# Minibinder substitutions against a Fluviicola TonB C-terminal domain-containing protein

Target sequence: MKKLFLLALTFFSYSNADSQVLSGTLIDSDRKLLTKDASFVFTNAIEGVIVVELAVNREGKVTATKIIGEQSTIKSTPSKIKAENSAKKLTFTAGTRYAPFEHVLVKYTYKKTATN

Starting binder sequence: MEEVEELFRSLLRVALSSPLWKEVVEEFRDLLENLSLEEKLEVYRAVMAMDGLDEEEQERLFREVLERIARRRRQ

Predicted structure:
């Protein structure tokens, strides 16, 4: 229980990369996100989140993406495409000991453009 | 060349998950399956410029881009 509480505190989003990689068999295998400059926050006309499920191969490359509608609040097709395209560029720990494909959920947050 | 095919494939997959966009994709299926690399990029740029618009306006603009390409091909 206390471990979940600590994880919830990190979701208050002063940390970007690791706190946006949520769950999946890839995490259970102790694989890490390797993309150093990954952005999980977009500025857009709409606010909300898009959750993307990734299939990751042994080389750490994303081979498939799927938007998880049940966990996403944004319906806009262009926003969904942007999230998938960003997710396809992510890389993760490589290793021959892993299953041929593992899955992981990542969250993209869309924040409204500030008006001056 | 390298990523345009993947970007476009992703665009179509996501579009098929939306009822309004799916209708357009199915209507223009033959065109979409035969686009050149530059035409795929033209479609991708147009779609990404629609972000923030109502879905009905997005459908209209998506249809307009495809109709423009189809007209160009008949010439």
């Amino acid at each position: 229980m206390k471990k979940l509480f600590l994880l919830a505190l990190t979701f208050f989003s002063y940390s970007n990369a690791d706190s946006q990689v949520l769950s999946g068999t890839l995490i259970d295998s102790d694989r890490k996100l390797l993309t150093k400059d990954a952005s999980f926050v977009f500025t857009n006309a709409i606010e909300g989140v898009i959750v993307v499920e990734l299939a990751v191969n042994r080389e750490g490359k994303v081979t498939a993406t799927k938007i998880i509608g049940e966990q996403s609040t944004i319906k806009s097709t262009p926003s969904k495409i942007k999230a998938e395209n960003s997710a396809k560029k992510l890389t993760f720990t490589a290793g021959t000991r892993y299953a041929p494909f593992e899955h992981v959920l990542v969250k993209y947050t869309y924040k409204k453009t500030a008006t001056n | 060349m390298e990523e345009v095919e993947e970007l476009f494939r992703s665009l179509l997959r996501v579009a098929l998950s939306s009822p309004l966009w799916k209708e357009v994709v199915e209507e223009f299926r033959d065109l979409l399956e035969n686009l050149s690399l530059e035409e795929k990029l033209e479609v991708y740029r147009a779609v990404m410029a629609m972000d923030g618009l109502d879905e009905e306006e997005q459908e209209r603009l998506f249809r307009e881009v495809l109709e423009r390409i189809a007209r160009r091909r008949r010439q």

All structures and effects on binding described here are computed, and none has been tested experimentally.

## 1. Candidate 1

Asp51→Pro in the binder is predicted to be severely damaging. Asp51, in a loop, hydrogen-bonds to target Asn44, Ser76 and Ser79, whereas the proline variant has no reliable binding pose. Removing the carboxylate or stiffening the backbone may unsettle this particular arrangement. The starting design remains the running best.

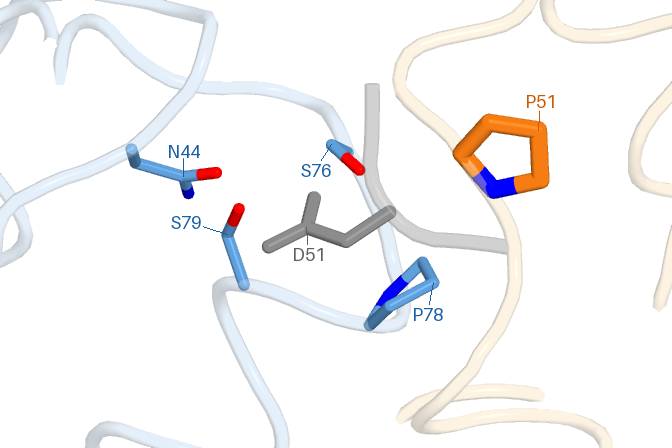
Asp51→Pro overlaid on the earlier pose near target Asn44, Ser76, Pro78 and Ser79, with the old side chain gray, the new orange and target residues blue. The close-ups each come from a single predicted structure, whose polar contacts are dashed; only those that persist from model to model count as bonds in the text.

## 2. Candidate 2

With Gln58→Asp, predicted affinity rises. The shorter helix 4 side chain gives up a hydrogen bond to target Ser76 but still rests against target Pro78. Binder Ser18 gains a hydrogen bond to target Thr77, while binder Asp51 loses those to target Asn44 and Ser76, so the benefit may come from a resettled interface. This becomes the running best.

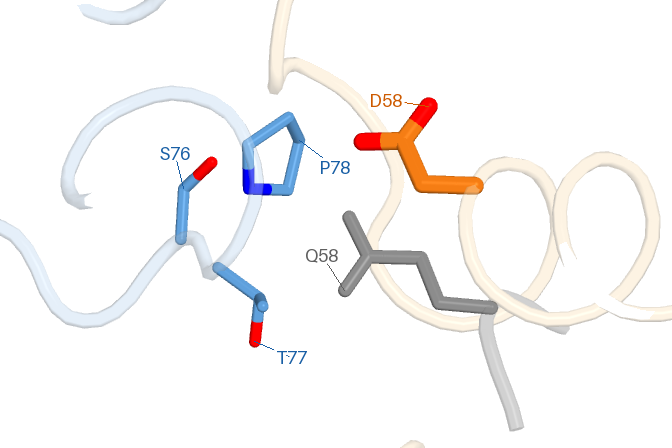
Gln58→Asp beside target Ser76, Thr77 and Pro78.

## 3. Candidate 3

Ala15→Thr/Val47→Ile/Asp58→Glu is predicted to be strongly deleterious and is discarded. Previously, binder Ala15 grazes target Thr77, Val47 lies against target Pro78 and Ile81, and Asp58 meets target Pro78. All the replacements are larger, and crowding could explain why no dependable pose emerges.

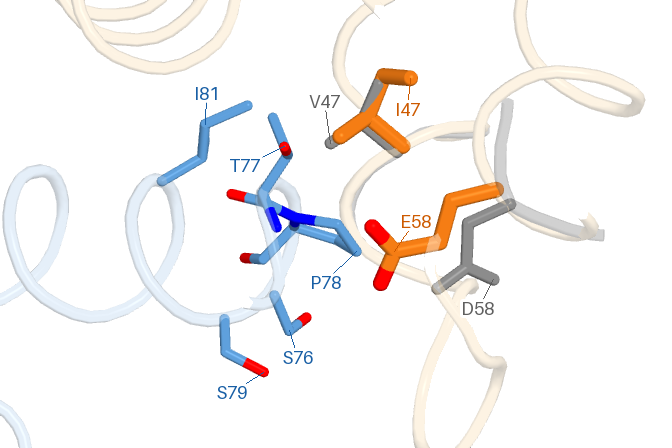
Asp58→Glu and Val47→Ile overlaid on the earlier pose, with target Ser76, Thr77, Pro78, Ser79 and Ile81.

## 4. Candidate 4

Predicted affinity falls sharply with Arg13→Phe/Leu53→Phe/Glu55→Ala, which is dropped. In the running best, Arg13 hydrogen-bonds to target Thr65 and forms a salt bridge with target Glu84, Leu53 touches target Ile46, and Glu55 hydrogen-bonds to target Thr77. Nonpolar side chains cannot supply those bonds, which may be why the pose becomes uncertain.

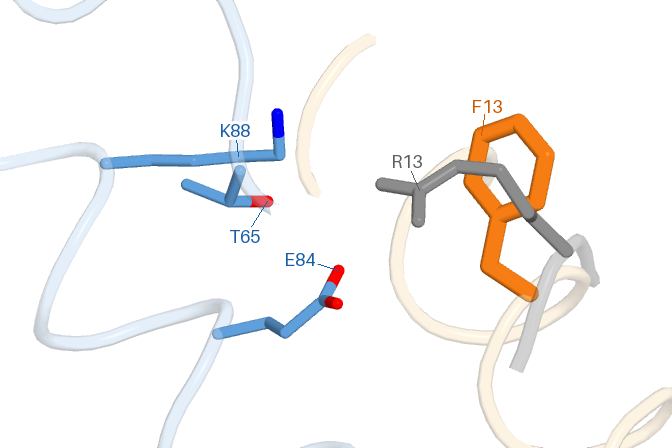
Arg13→Phe overlaid on the earlier pose, with target Thr65, Glu84 and Lys88.

## 5. Candidate 5

Glu3→Asp/Arg13→Gln/Asp58→Glu is predicted to be neutral, leaving the running best unchanged. Binder Gln13 replaces the salt bridge to target Glu84 with a hydrogen bond, bonds to the target Thr65 backbone and removes a positive charge near target Lys88. Binder Glu58 trades target Pro78 for the Thr77 backbone, and Asp3 loses a faint contact with target Lys89. Hydrogen bonding may therefore suffice at position 13.

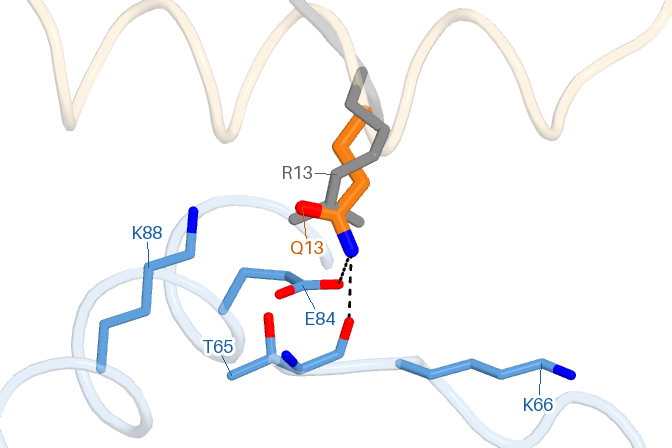
Arg13→Gln among target Thr65, Lys66, Glu84 and Lys88.

## 6. Candidate 6

Ser10→Glu/Arg13→Leu/Ala15→Lys/Glu55→Gln is predicted to be highly damaging and is not kept. No credible pose remains. Binder Ser10 had hydrogen-bonded to target Glu84, which could repel a glutamate, and leucine cannot reproduce the polar contacts of Arg13. Both other substitutions border target Thr77, and the individual effects cannot be separated.

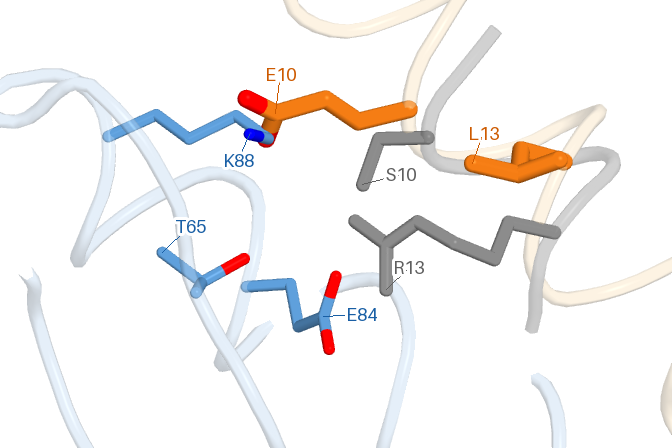
Ser10→Glu and Arg13→Leu overlaid on the earlier pose, with target Thr65, Glu84 and Lys88.

## 7. Candidate 7

Leu7→Ile/Tyr44→Val/Gly52→Asn brings a large fall in predicted affinity and is rejected. Binder Ile7 keeps the contact with target Asn85, while Val44 loses a marginal one. Asn52 adds hydrogen bonds to target Asn44, Ser76 and Ser79, but neighbouring binder Leu53 shifts from target Ile46 to Ala45. The contacts do not readily explain the loss, although replacing glycine may strain the loop.

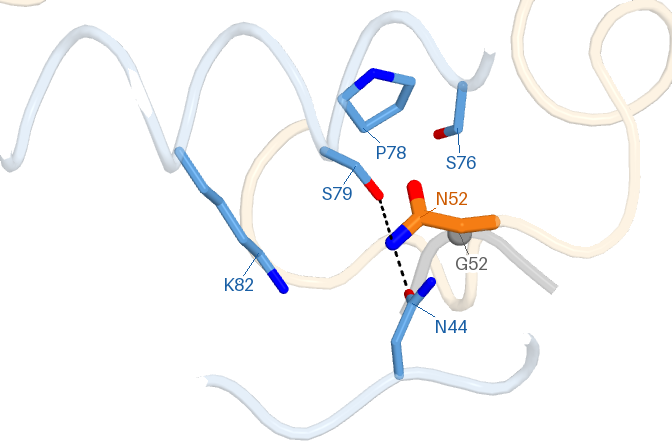
Gly52→Asn with target Asn44, Ser76, Pro78, Ser79 and Lys82.

## 8. Candidate 8

Leu11→Met/Arg13→Lys/Asp51→Glu/Glu55→Gln is predicted to be very deleterious and is set aside. Although conservative, these substitutions leave no trustworthy pose. They alter the binder residues facing target Ile81, Glu84, Ile46 and Thr77, respectively, and none can be singled out.

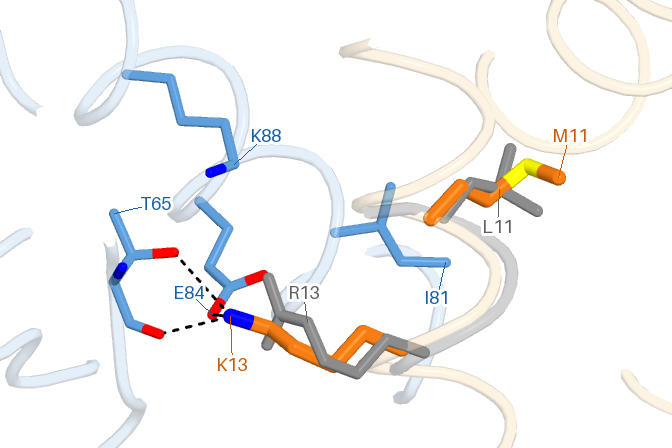
Arg13→Lys and Leu11→Met with target Thr65, Ile81, Glu84 and Lys88.

## 9. Candidate 9

For Glu3→Lys/Leu11→Ser/Leu53→Arg, predicted affinity falls, and the running best stands. Binder Ser11 still touches target Ile81 and gains a hydrogen bond to target Asn85, Arg53 moves from target Ile46 to Ala45, and Lys3 lies against target Lys89. The salt bridge from binder Glu6 to target Lys88 disappears. Poorer hydrophobic cover and adjacent positive charges are plausible costs.

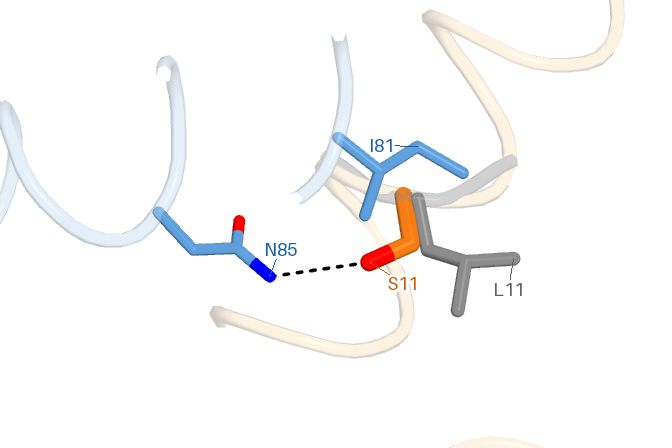
Leu11→Ser beside target Ile81 and Asn85.

## 10. Candidate 10

Glu6→Gln/Leu7→Gln/Trp21→Lys/Gly52→Trp is predicted to be severely deleterious and goes no further. The model cannot place this binder with confidence. Lysine removes the helix 2 ring covering target Thr77 and Pro78, and tryptophan may crowd the loop at position 52. The glutamines also change the residues facing target Lys88 and Asn85, so the cause is unresolved.

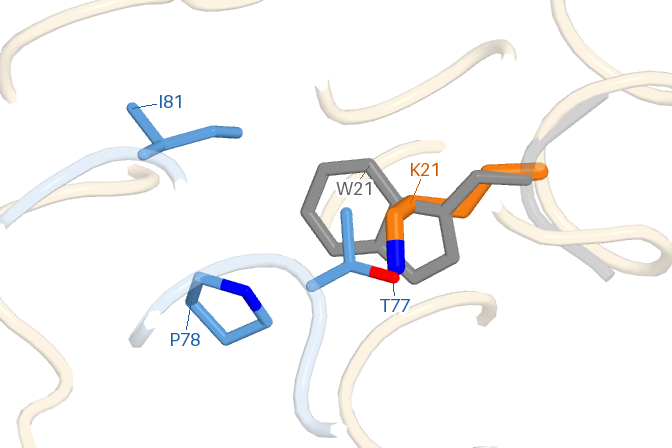
Trp21→Lys overlaid on the earlier pose, with target Thr77, Pro78 and Ile81.

## 11. Candidate 11

Glu6→Lys/Leu7→Phe/Val14→Ile/Leu37→Lys is predicted to be strongly advantageous and becomes the running best. Binder Phe7 reaches target Ile81 as well as Asn85, and Ile14 brings a larger side chain to target Lys80, Ile81 and Glu84. Lys6 exchanges the salt bridge with target Lys88 for packing and a backbone hydrogen bond, and binder Ser10 now also bonds to that lysine. Position 37 stays clear of the target. Fuller burial of target Ile81 is a plausible explanation, though no substitution is isolated.

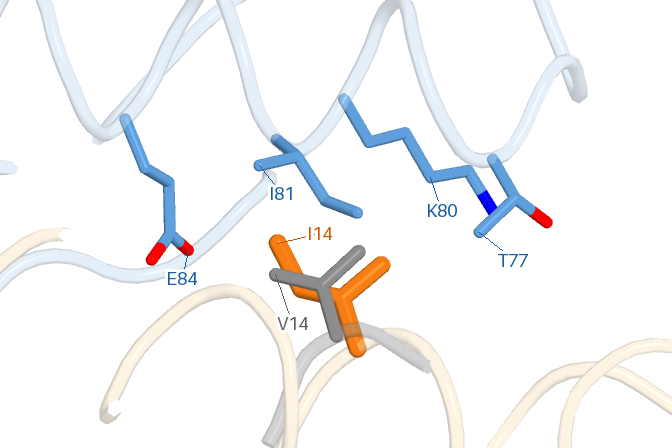
Val14→Ile with target Thr77, Lys80, Ile81 and Glu84.

## 12. Candidate 12

Glu55→Arg alone lowers predicted affinity steeply and is discarded. Binder Glu55 hydrogen-bonds to both the backbone and side chain of target Thr77, whereas arginine yields no convincing pose. A carboxylate probably suits these donors, consistent with the poses also lost in candidates carrying Ala55 or Gln55.

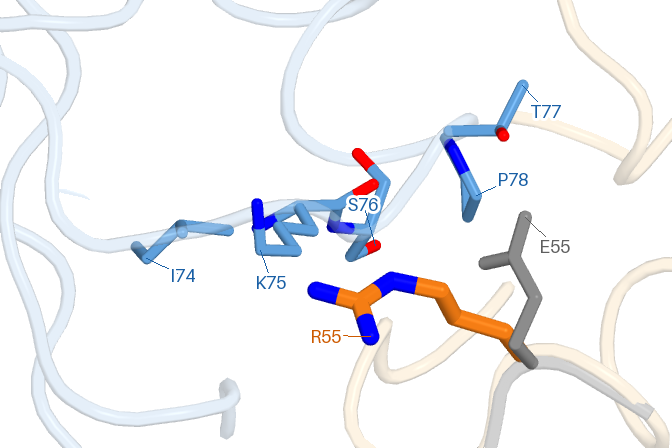
Glu55→Arg overlaid on the earlier pose, with target Ile74, Lys75, Ser76, Thr77 and Pro78.

## 13. Candidate 13

Arg74→Ala is predicted to be tolerated, with essentially no change. Neither side chain, at the end of binder helix 4, makes lasting contact with the target. The running best retains Arg74.

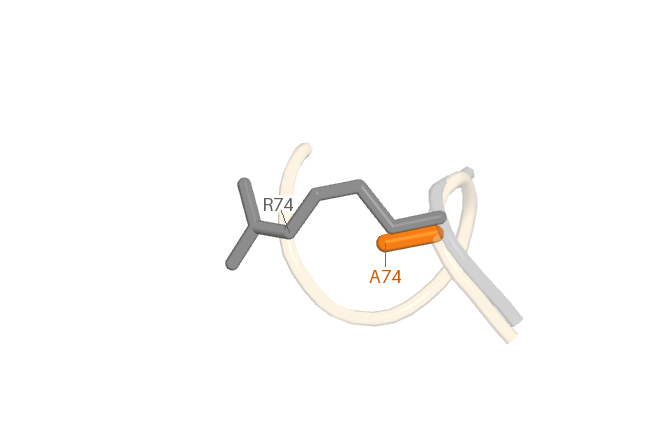
Arg74→Ala, with no target residue near enough to draw.

## 14. Candidate 14

Phe28→Tyr/Asp51→Pro/Leu53→Glu is predicted to be damaging and is not adopted. Position 28 remains off the interface. Binder Pro51 preserves the backbone hydrogen bond to target Ile46, so proline is compatible with a pose in this background. Glu53 still touches target Ile46 and adds a salt bridge to target Lys112, but binder helix 1 loses contacts with target Thr65, Glu84 and Lys88, perhaps outweighing that gain.

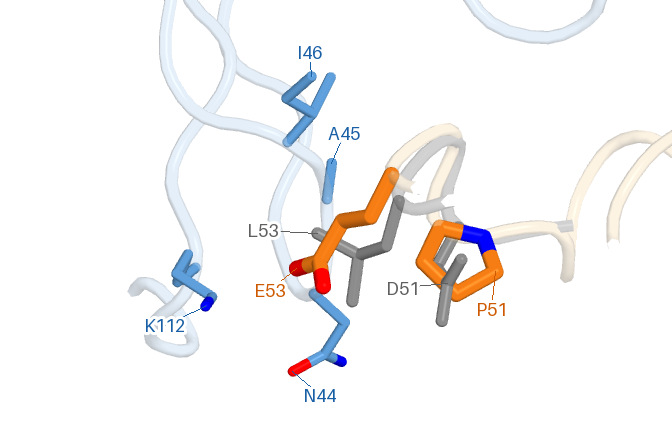
Asp51→Pro and Leu53→Glu with target Asn44, Ala45, Ile46 and Lys112.

## 15. Candidate 15

Predicted affinity drops markedly with Leu11→Tyr/Tyr44→Thr/Met48→Asp, which is rejected. Binder Asp48 keeps the backbone hydrogen bond to target Lys82 but loses methionine's packing, and Thr44 loses light contacts with target Asn85 and Lys89. Tyr11 still meets target Ile81, while binder Phe7 leaves it for target Lys89, suggesting disrupted hydrophobic packing.

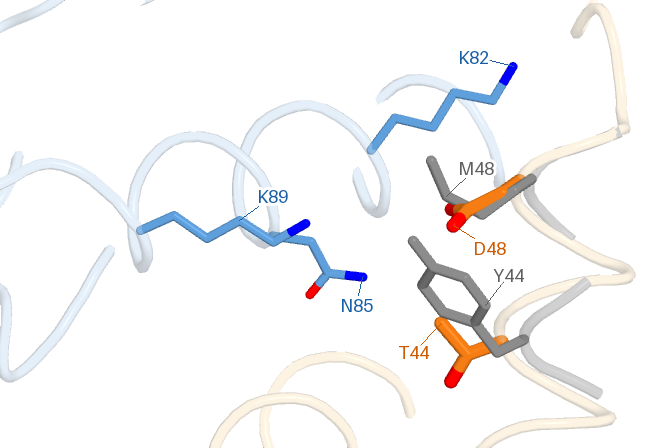
Met48→Asp and Tyr44→Thr with target Lys82, Asn85 and Lys89.

## 16. Candidate 16

Lys6→Arg/Arg9→Glu/Ser17→Gly is predicted to be beneficial, giving a new running best. Binder Arg6 keeps lysine's contacts and adds hydrogen bonds to the backbone of target Val62 and Lys88. Glu9 replaces a positive charge near target Lys88 with a salt bridge, despite lying close to target Glu84. Position 17 has no stable contact before or after, so the gain probably arises around target Lys88.

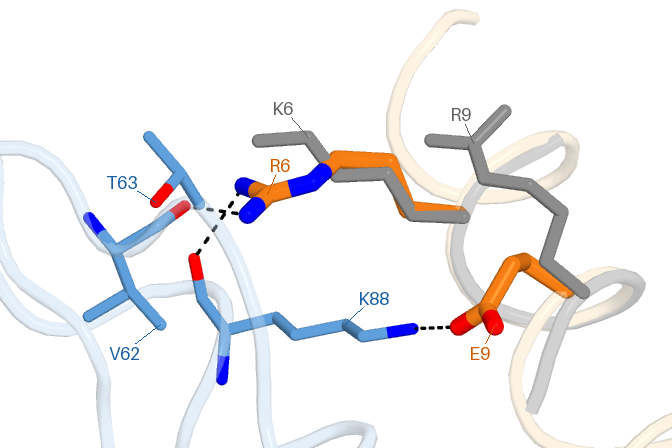
Lys6→Arg and Arg9→Glu with target Val62, Thr63 and Lys88.

## 17. Candidate 17

Ser10→Ala is predicted to be highly deleterious and is not retained. The serine hydroxyl bonds to both target Glu84 and Lys88, whereas alanine only brushes them. Binder Arg6 also loses its bond to target Val62, suggesting that the hydroxyl organizes the surrounding polar network.

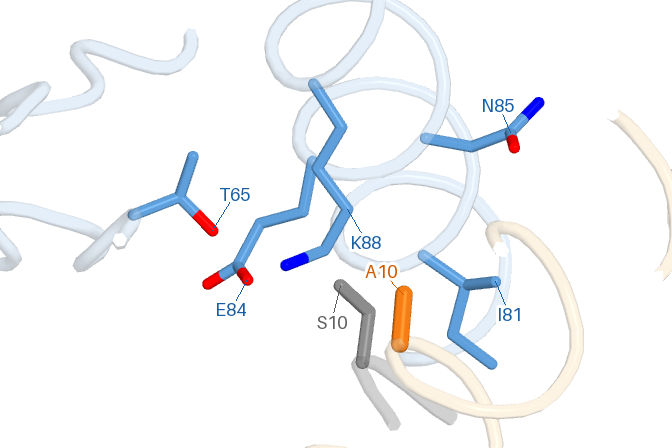
Ser10→Ala with target Thr65, Ile81, Glu84, Asn85 and Lys88.

## Final design and target preferences

Candidate 16 is the overall best, with a confidently modelled interface and much higher predicted affinity than the start. It carries Glu6→Arg/Leu7→Phe/Arg9→Glu/Val14→Ile/Ser17→Gly/Leu37→Lys/Gln58→Asp.

Final binder sequence: MEEVERFFESLLRIALGSPLWKEVVEEFRDLLENLSKEEKLEVYRAVMAMDGLDEEEDERLFREVLERIARRRRQ

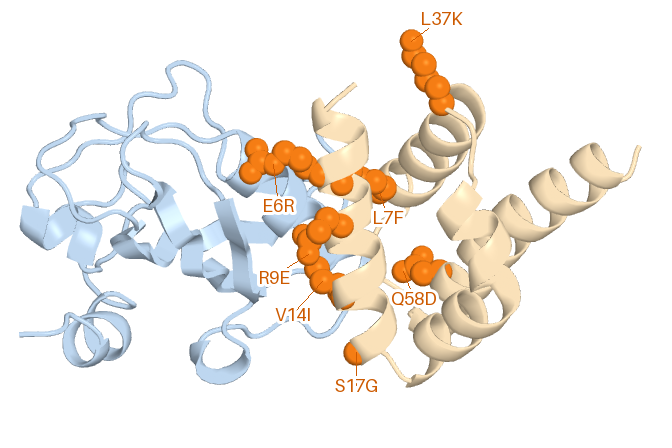
The final complex, with the target pale blue, the binder pale orange and side chains differing from the start as orange spheres.

The predictions favor hydrophobic cover of the target helix spanning Thr77 to Lys89. Binder Phe7, Leu11, Ile14, Trp21 and Val47 surround target Ile81, while Met48 lies against target Lys82 and Leu53 against target Ile46. Around target Glu84 and Lys88, they favor a small hydroxyl at binder position 10, a long hydrogen-bonding side chain at 13, arginine at 6 and an acid at 9. Target Thr77 and Pro78 are best served by binder Glu55 and Asp58.

Single substitutions argue most clearly against removing the Ser10 hydroxyl, reversing the Glu55 charge or, in the starting design, placing proline at 51. Combined substitutions more tentatively disfavor enlarging Gly52 or making the hydrophobic contact residues polar, even where new hydrogen bonds or salt bridges appear.